Researcher: The target is a type II toxin-antitoxin system PemK/MazF family toxin from the DPANN group.

Target sequence: MIKGEVWLVEFPFADGHEQIGTRPVIIIADTKVNICIVVPLTSNLQALRFPYTIEINPSRKNGLREISVALIFQVRAIDKKRLIKKLGKIEMNVLKEIDLMLKNLLDI

Starting minibinder sequence: SREEVLIVNGVRVELLELEDGTWIVGFRSPRGNTFVFAVDRFDKEFIEAAVREVLELDRLGAFKSNLERLEVDGQHIDVAKRRAPR

Here is the predicted structure of the unmutated complex.
């Protein structure tokens, strides 16, 4: 997998009995081991009122089926086994915006 | 999906449940200090603790408005307000 790829991932049953489901994510880093760093997406546009969020229009290139919100504040590590299916690749201008927000969030 | 907006000791608290059962919980102080969390669960104690912490930033006068100062190619990017309705 390569930075900027959009993947469908399985979120596991959490010990707190959370709903099992799938969500699209954007690959931020491939660690070359069994872990990658991702930014999750949601189709709930109400998320846009929070900081560290970016609206992403669906496209043939990125493989999203609906307008989505990248939740940059929810950047996280996941096991690569949870990656189900590559949907596409995010547009470079959008990825650059995500990088700027990540730098700000992480103070780097 | 559920959402709610509260005012707690002057702090605006916004709650949004996502499709996978996680919650976004945002806190904005009167002076504009902001926290945002993604959590599986929260309770009154969590809310009160986060409210106290964001108000502490107000008291210290240590507000960081760097969220409002990003610029890219001559455009101002306000990460705290990015994608607000245009």
């Amino acid at each position: 997998m390569i930075k900027g790829e959009v993947w469908l991932v399985e979120f596991p049953f959490a010990d707190g009995h959370e709903q099992i489901g799938t969500r699209p994510v954007i690959i931020i880093a491939d660690t070359k081991v069994n872990i990658c760093i991702v930014v999750p997406l949601t189709s709930n546009l109400q998320a846009l009122r929070f900081p560290y969020t970016i609206e992403i229009n669906p496209s043939r290139k990125n493989g999203l089926r609906e307008i989505s919100v990248a939740l940059i504040f929810q950047v996280r590590a996941i096991d690569k086994k949870r990656l189900i299916k590559k949907l596409g690749k995010i547009e470079m201008n959008v990825l650059k915006e995500i990088d700027l927000m990540l730098k700000n969030l992480l103070d780097i | 999906s559920r959402e709610e907006v509260l005012i707690v000791n002057g702090v605006r608290v916004e709650l949004l449940e996502l499709e996978d059962g996680t919650w976004i919980v945002g806190f904005r102080s009167p002076r504009g200090n902001t926290f945002v969390f993604a959590v599986d669960r929260f309770d009154k104690e969590f809310i009160e603790a986060a409210v106290r912490e964001v108000l502490e930033l107000d008291r210290l006068g240590a507000f960081k408005s760097n969220l409002e100062r990003l610029e890219v190619d001559g455009q101002h990017i306000d990460v705290a307000k990015r994608r607000a309705p245009r």

Modeller: Every structure and binding effect discussed here is computed, not measured.

Researcher: What do the binder replacements L16P and L70E together do to binding?

Modeller: Predicted binding becomes far weaker, so the starting design remains the running best. Binder L16 lies against target N44, Q46, A47 and F50, and binder L70 against target N104, but the mutant has no reliable placement on the target. Proline disrupts a strand's backbone hydrogen bonding, and glutamate puts a charge where leucine was. Either could be responsible.

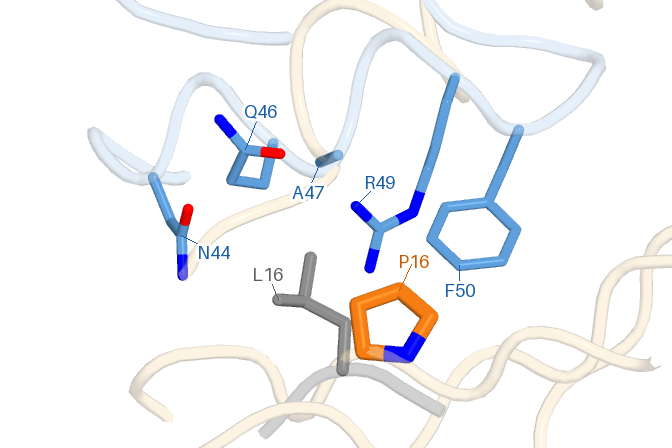
L16P laid onto the earlier design's pose near target N44, Q46, A47, R49 and F50, with the old side chain gray, the new one orange and target residues blue. The close-ups each come from a single predicted structure, whose polar contacts are dashed; the discussion ignores those that don't recur across predictions.

Researcher: Would you expect A38T with V79Q to help the binder engage the target?

Modeller: No, predicted engagement is about the same, and neither is kept. Binder A38 rests against target F73 and Q74, whereas threonine hydrogen-bonds to Q74. Binder V79 only grazes the target, and glutamine finds no lasting partner. As the pose moves, binder E14 gains a salt bridge to target R49, while binder I24 and V36 lose target A47 and F50, respectively. Gains and losses may cancel.

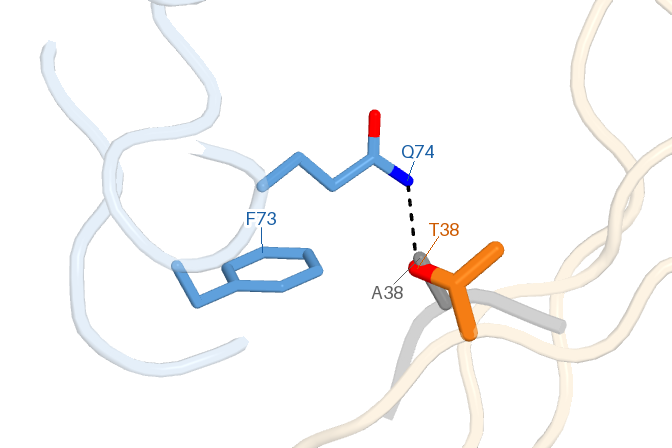
A38T with target F73 and Q74.

Researcher: Give a verdict on V36K: tighter, looser or the same binding?

Modeller: Far looser, in the prediction, and it is dropped. Binder V36 sits in the fourth strand against target F50, P51 and F73, and with lysine there no dependable pose emerges. Those nonpolar rings probably suit a compact hydrophobic side chain and cannot accommodate a long, charged one.

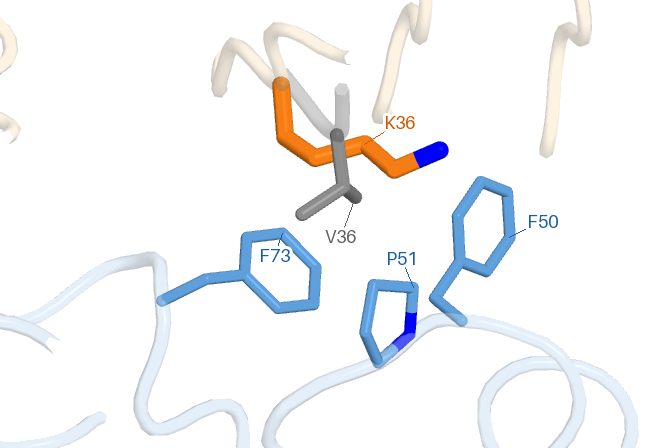
V36K with target F50, P51 and F73.

Researcher: Can you tell me how binding shifts, if at all, with L15A?

Modeller: Predicted binding shifts sharply upward, and this mutant becomes the running best. Neither leucine nor alanine at this second-strand position holds a contact with the target, but the pose changes. Binder E14 forms a salt bridge with target R49, and binder N66 meets target L105 and hydrogen-bonds to the backbone of N104, though binder I24 leaves target A47. The effect looks indirect: a smaller side chain may let the binder settle differently.

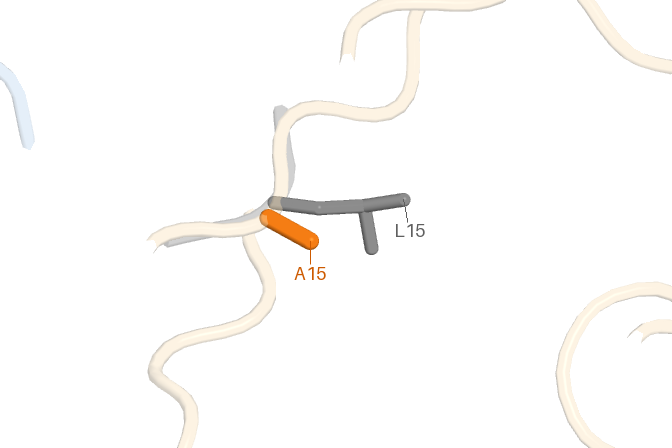
L15A, with no target residue close enough to be drawn.

Researcher: Verdict on T34V with K81R?

Modeller: Beneficial, by prediction, and both join L15A in the running best. Binder T34 only brushes target P51, while valine nestles against it. Exchanging a hydroxyl for a methyl plausibly suits that nonpolar ring. Binder position 81 hydrogen-bonds to target Y52 through its backbone either way. Binder I24 regains target A47, while contacts with target F50, L71 and Q74 thin out. Since the replacements arrive together, neither can take the credit alone.

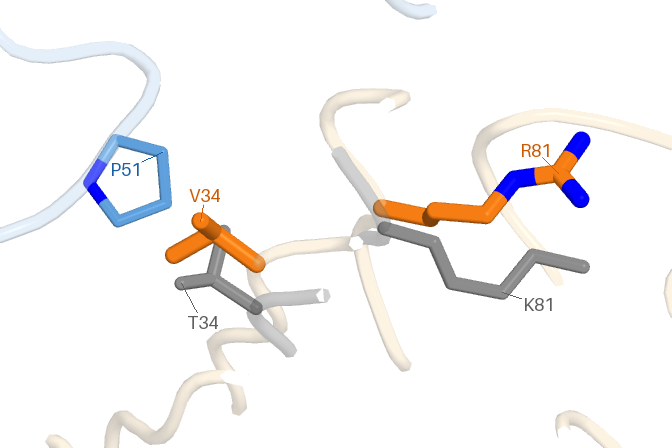
T34V and K81R, with target P51.

Researcher: What consequence do R41F and R81Q have for binding?

Modeller: Essentially none is predicted, and the running best stands. Binder loop position 41 has no persistent partner as arginine or phenylalanine. Glutamine at binder position 81 keeps the hydrogen bond to target Y52, as a backbone interaction should allow. Neighbouring binder R82 loses its contact with Y52 at no evident cost.

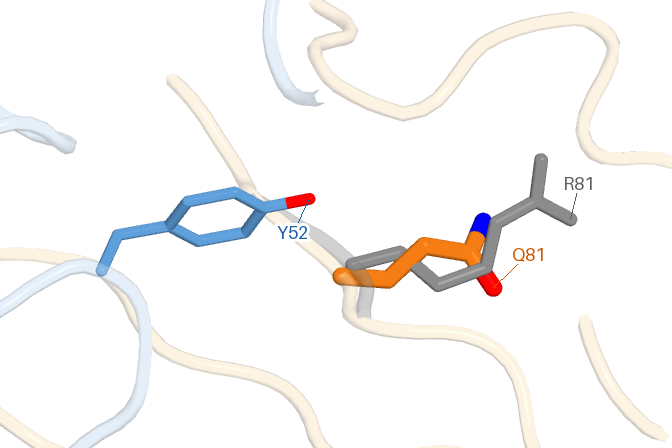
R81Q with target Y52.

Researcher: Would you expect L18K to help engagement?

Modeller: No, modelled engagement seems unaffected, so leucine stays. Binder L18 leans on target T42. Lysine does too, and also reaches target L71 and hydrogen-bonds to Q74, its carbon chain apparently standing in for leucine. Elsewhere, contacts with target F50, L71 and Q74 return and one with A47 goes. Extra contacts do not guarantee a better design.

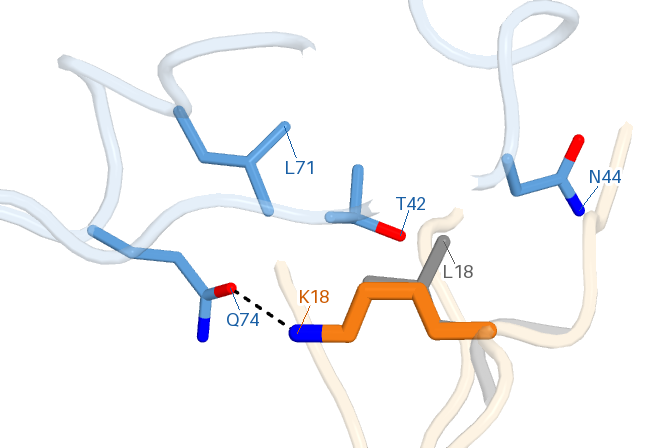
L18K with target T42, N44, L71 and Q74.

Researcher: Tighter, looser or the same with R41N?

Modeller: About the same, as computed, and it is not carried forward. Neither arginine nor asparagine in this binder loop holds on to the target, so there is probably little to lose by removing the charge.

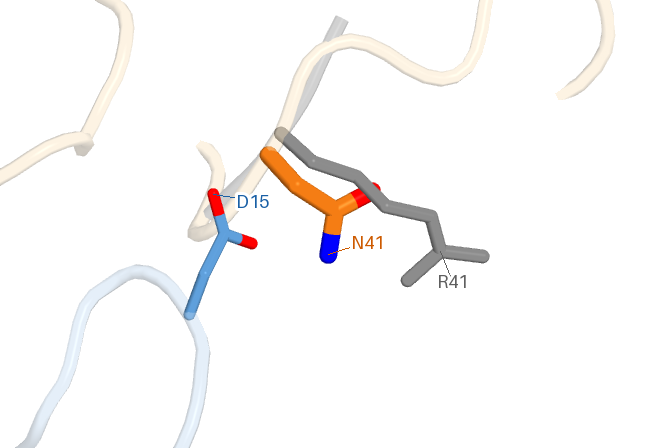
R41N with target D15.

Researcher: How does binding shift, if at all, with L16N and V36D?

Modeller: It shifts steeply downward in the prediction, and both are discarded. Binder L16 and V36 flank target F50, with L16 also covering A47 and V36 covering P51 and F73. The mutant yields no trustworthy binding arrangement. Burying an amide and a carboxylate on this largely nonpolar surface is probably costly, though their shares cannot be separated.

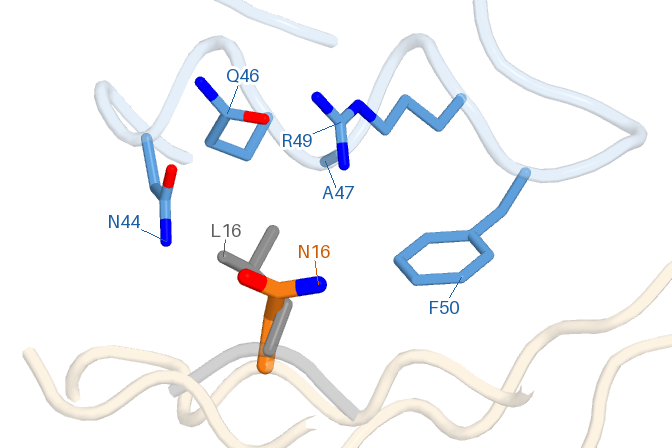
L16N with target N44, Q46, A47, R49 and F50.

Researcher: Verdict on D20G with R41Q?

Modeller: Neutral, according to the prediction, and neither is kept. Binder loop residue D20 forms a salt bridge with target R23. Glycine gives that up and merely skims target F13 and Q19. Meanwhile, glutamine at binder position 41 gains a hydrogen bond to target H17, and binder L18 reaches target N44. Either these compensate or the salt bridge contributes little.

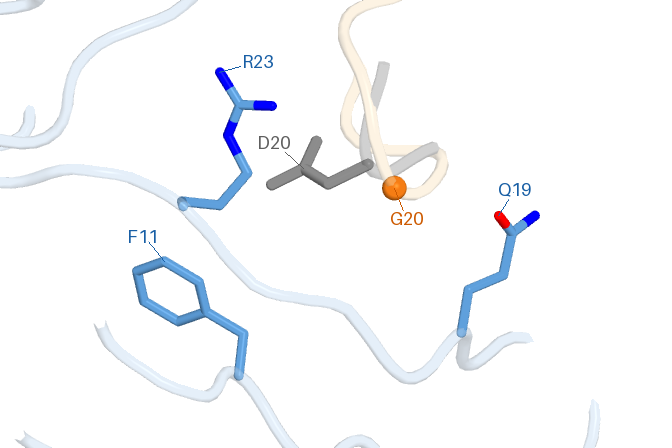
D20G with target F11, Q19 and R23.

Researcher: What consequence does R82A have for binding?

Modeller: Predicted binding is about unchanged, leaving the running best in place. Binder R82, in the last strand, lies against target P51 and Y52, and alanine still touches both. That suggests the contact relies on the part of the residue nearest the backbone rather than on its charged tip.

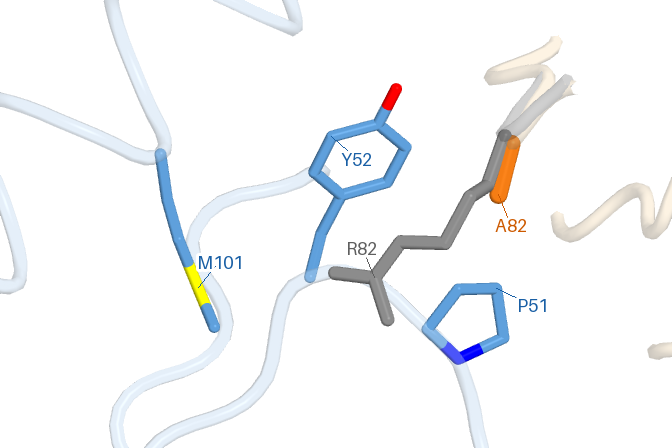
R82A with target P51, Y52 and M101.

Researcher: Would you expect L18S with R82L to help?

Modeller: No, the pair is predicted to hinder engagement and is dropped. Serine at binder position 18 has only glancing contact with target T42 and R23, where leucine sits firmly on T42. Leucine at binder position 82 keeps target P51 and Y52, and binder I24 trades target A47 for L71. Since position 82 tolerates alanine and position 18 tolerates the long lysine, shortening 18 is the likelier cause, though no mutant isolates it.

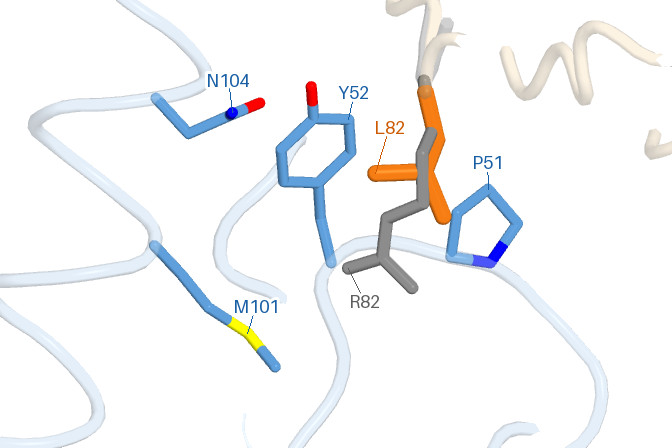
R82L with target P51, Y52, M101 and N104.

Researcher: Give a verdict on D20E: tighter, looser or the same?

Modeller: The same, near enough, in the prediction, so aspartate stays. Glutamate preserves the binder's salt bridge to target R23, and its longer chain also reaches target F13. This loop position appears to accept either acid, with no clear reward for the added reach.

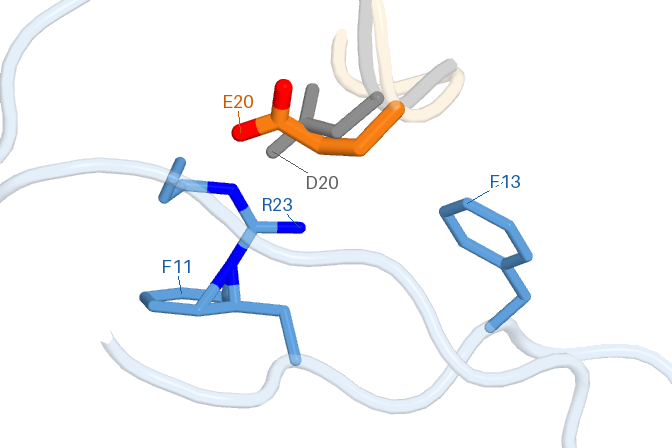
D20E with target F11, F13 and R23.

Researcher: Can you tell me whether binding shifts with L67M?

Modeller: Predicted binding hardly shifts, and the replacement is not adopted. Binder L67, in the fifth strand, rests against target L105. The flexible methionine keeps that contact and extends to target F73, while binder E14 regains target F50. Both hydrophobic side chains seem to serve this nonpolar spot about equally.

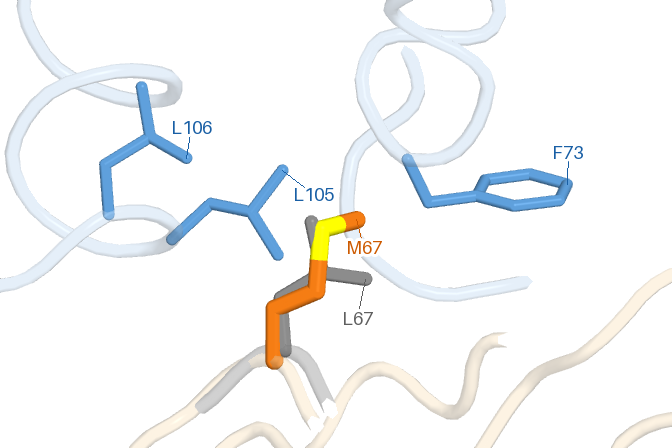
L67M with target F73, L105 and L106.

Researcher: Verdict on E19D?

Modeller: Neutral, as modelled, and glutamate is retained. Binder E19, in a loop, hydrogen-bonds to target T42 and the backbone of S43. Aspartate keeps both interactions, adds another hydrogen bond to S43, and bonds to target R23 through its own backbone. Either carboxylate seems to suit this polar loop, and the contacts do not explain why the additions bring no gain.

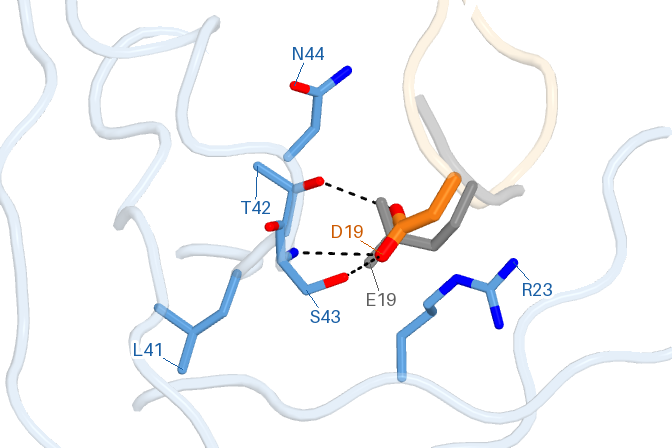
E19D with target R23, L41, T42, S43 and N44.

Researcher: What does R82H do to binding?

Modeller: Very little, by prediction, so the running best is unchanged. Histidine lies against target P51 and Y52 just as arginine does. Binder E14 picks up target F50, and binder N66 loses some contact with target D107. As with alanine, the result suggests that side-chain identity matters little here.

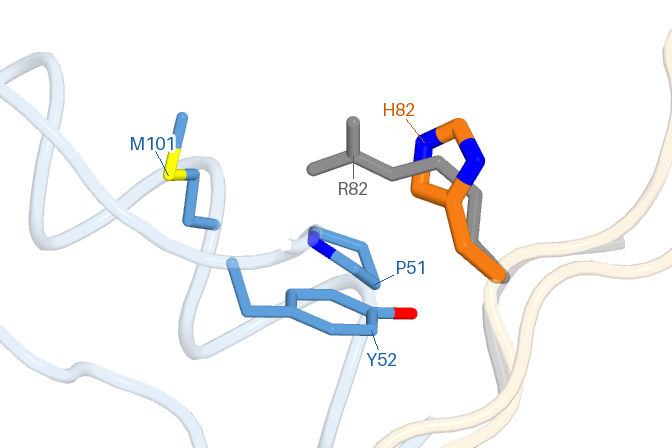
R82H with target P51, Y52 and M101.

Researcher: Would you expect L16N with V25F to help the binder engage?

Modeller: No, predicted engagement is far worse, and neither is kept. Asparagine at binder position 16 retains target F50 but loses leucine's contacts with N44, Q46 and A47. Binder position 25 scarcely reaches F50 as either valine or phenylalanine. Binder A38 gains target Q74, and binder R82 loses target Y52. Losing the leucine's broad coverage is a plausible cause, but the bulky phenylalanine could also disturb the binder's fold.

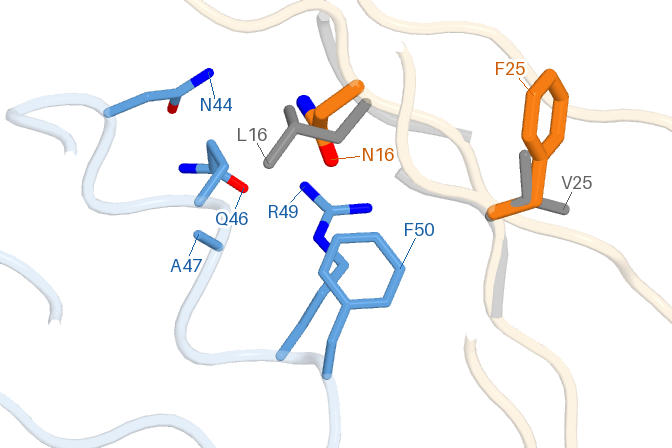
L16N and V25F with target N44, Q46, A47, R49 and F50.

Researcher: Which design comes out best overall?

Modeller: The one carrying L15A, T34V and K81R. Its predicted binding is far better than the starting design's, and its interface is modelled with confidence.

Final sequence: SREEVLIVNGVRVEALELEDGTWIVGFRSPRGNVFVFAVDRFDKEFIEAAVREVLELDRLGAFKSNLERLEVDGQHIDVARRRAPR

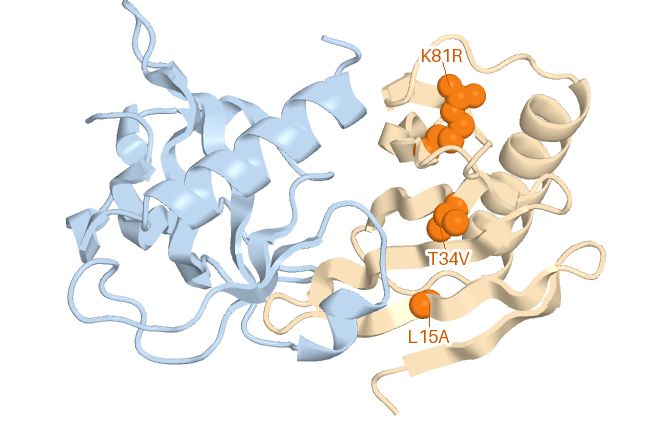
The whole final complex, with the target pale blue, the binder pale orange and side chains that differ from the start as orange spheres.

Researcher: What does this target want from a binder?

Modeller: The predictions favor hydrophobic strand residues over target A47, F50, P51 and F73, supplied by binder L16, I24, V34 and V36. The evidence is firmest for V36, where lysine alone is very damaging. Every mutant replacing L16 also fares badly, though always with a second replacement present. Away from the contacts, alanine is strongly favored over leucine at binder position 15.

Around that centre, the modelled binder pairs E3 and E14 with target R49, D20 with target R23, and R83 with target D107. Binder E19 hydrogen-bonds to target T42 and S43, and binder N66 to target N104 and D107. Either acid serves at binder positions 19 and 20, leucine or methionine at 67, and leucine or lysine at 18. Binder positions 41, 81 and 82 appear permissive.

The predictions argue against charge at binder position 36 and, less directly, against proline or asparagine at 16 and a short side chain at 18. Extra contacts around the rim bring no clear predicted gain, so keeping the hydrophobic centre covered comes first.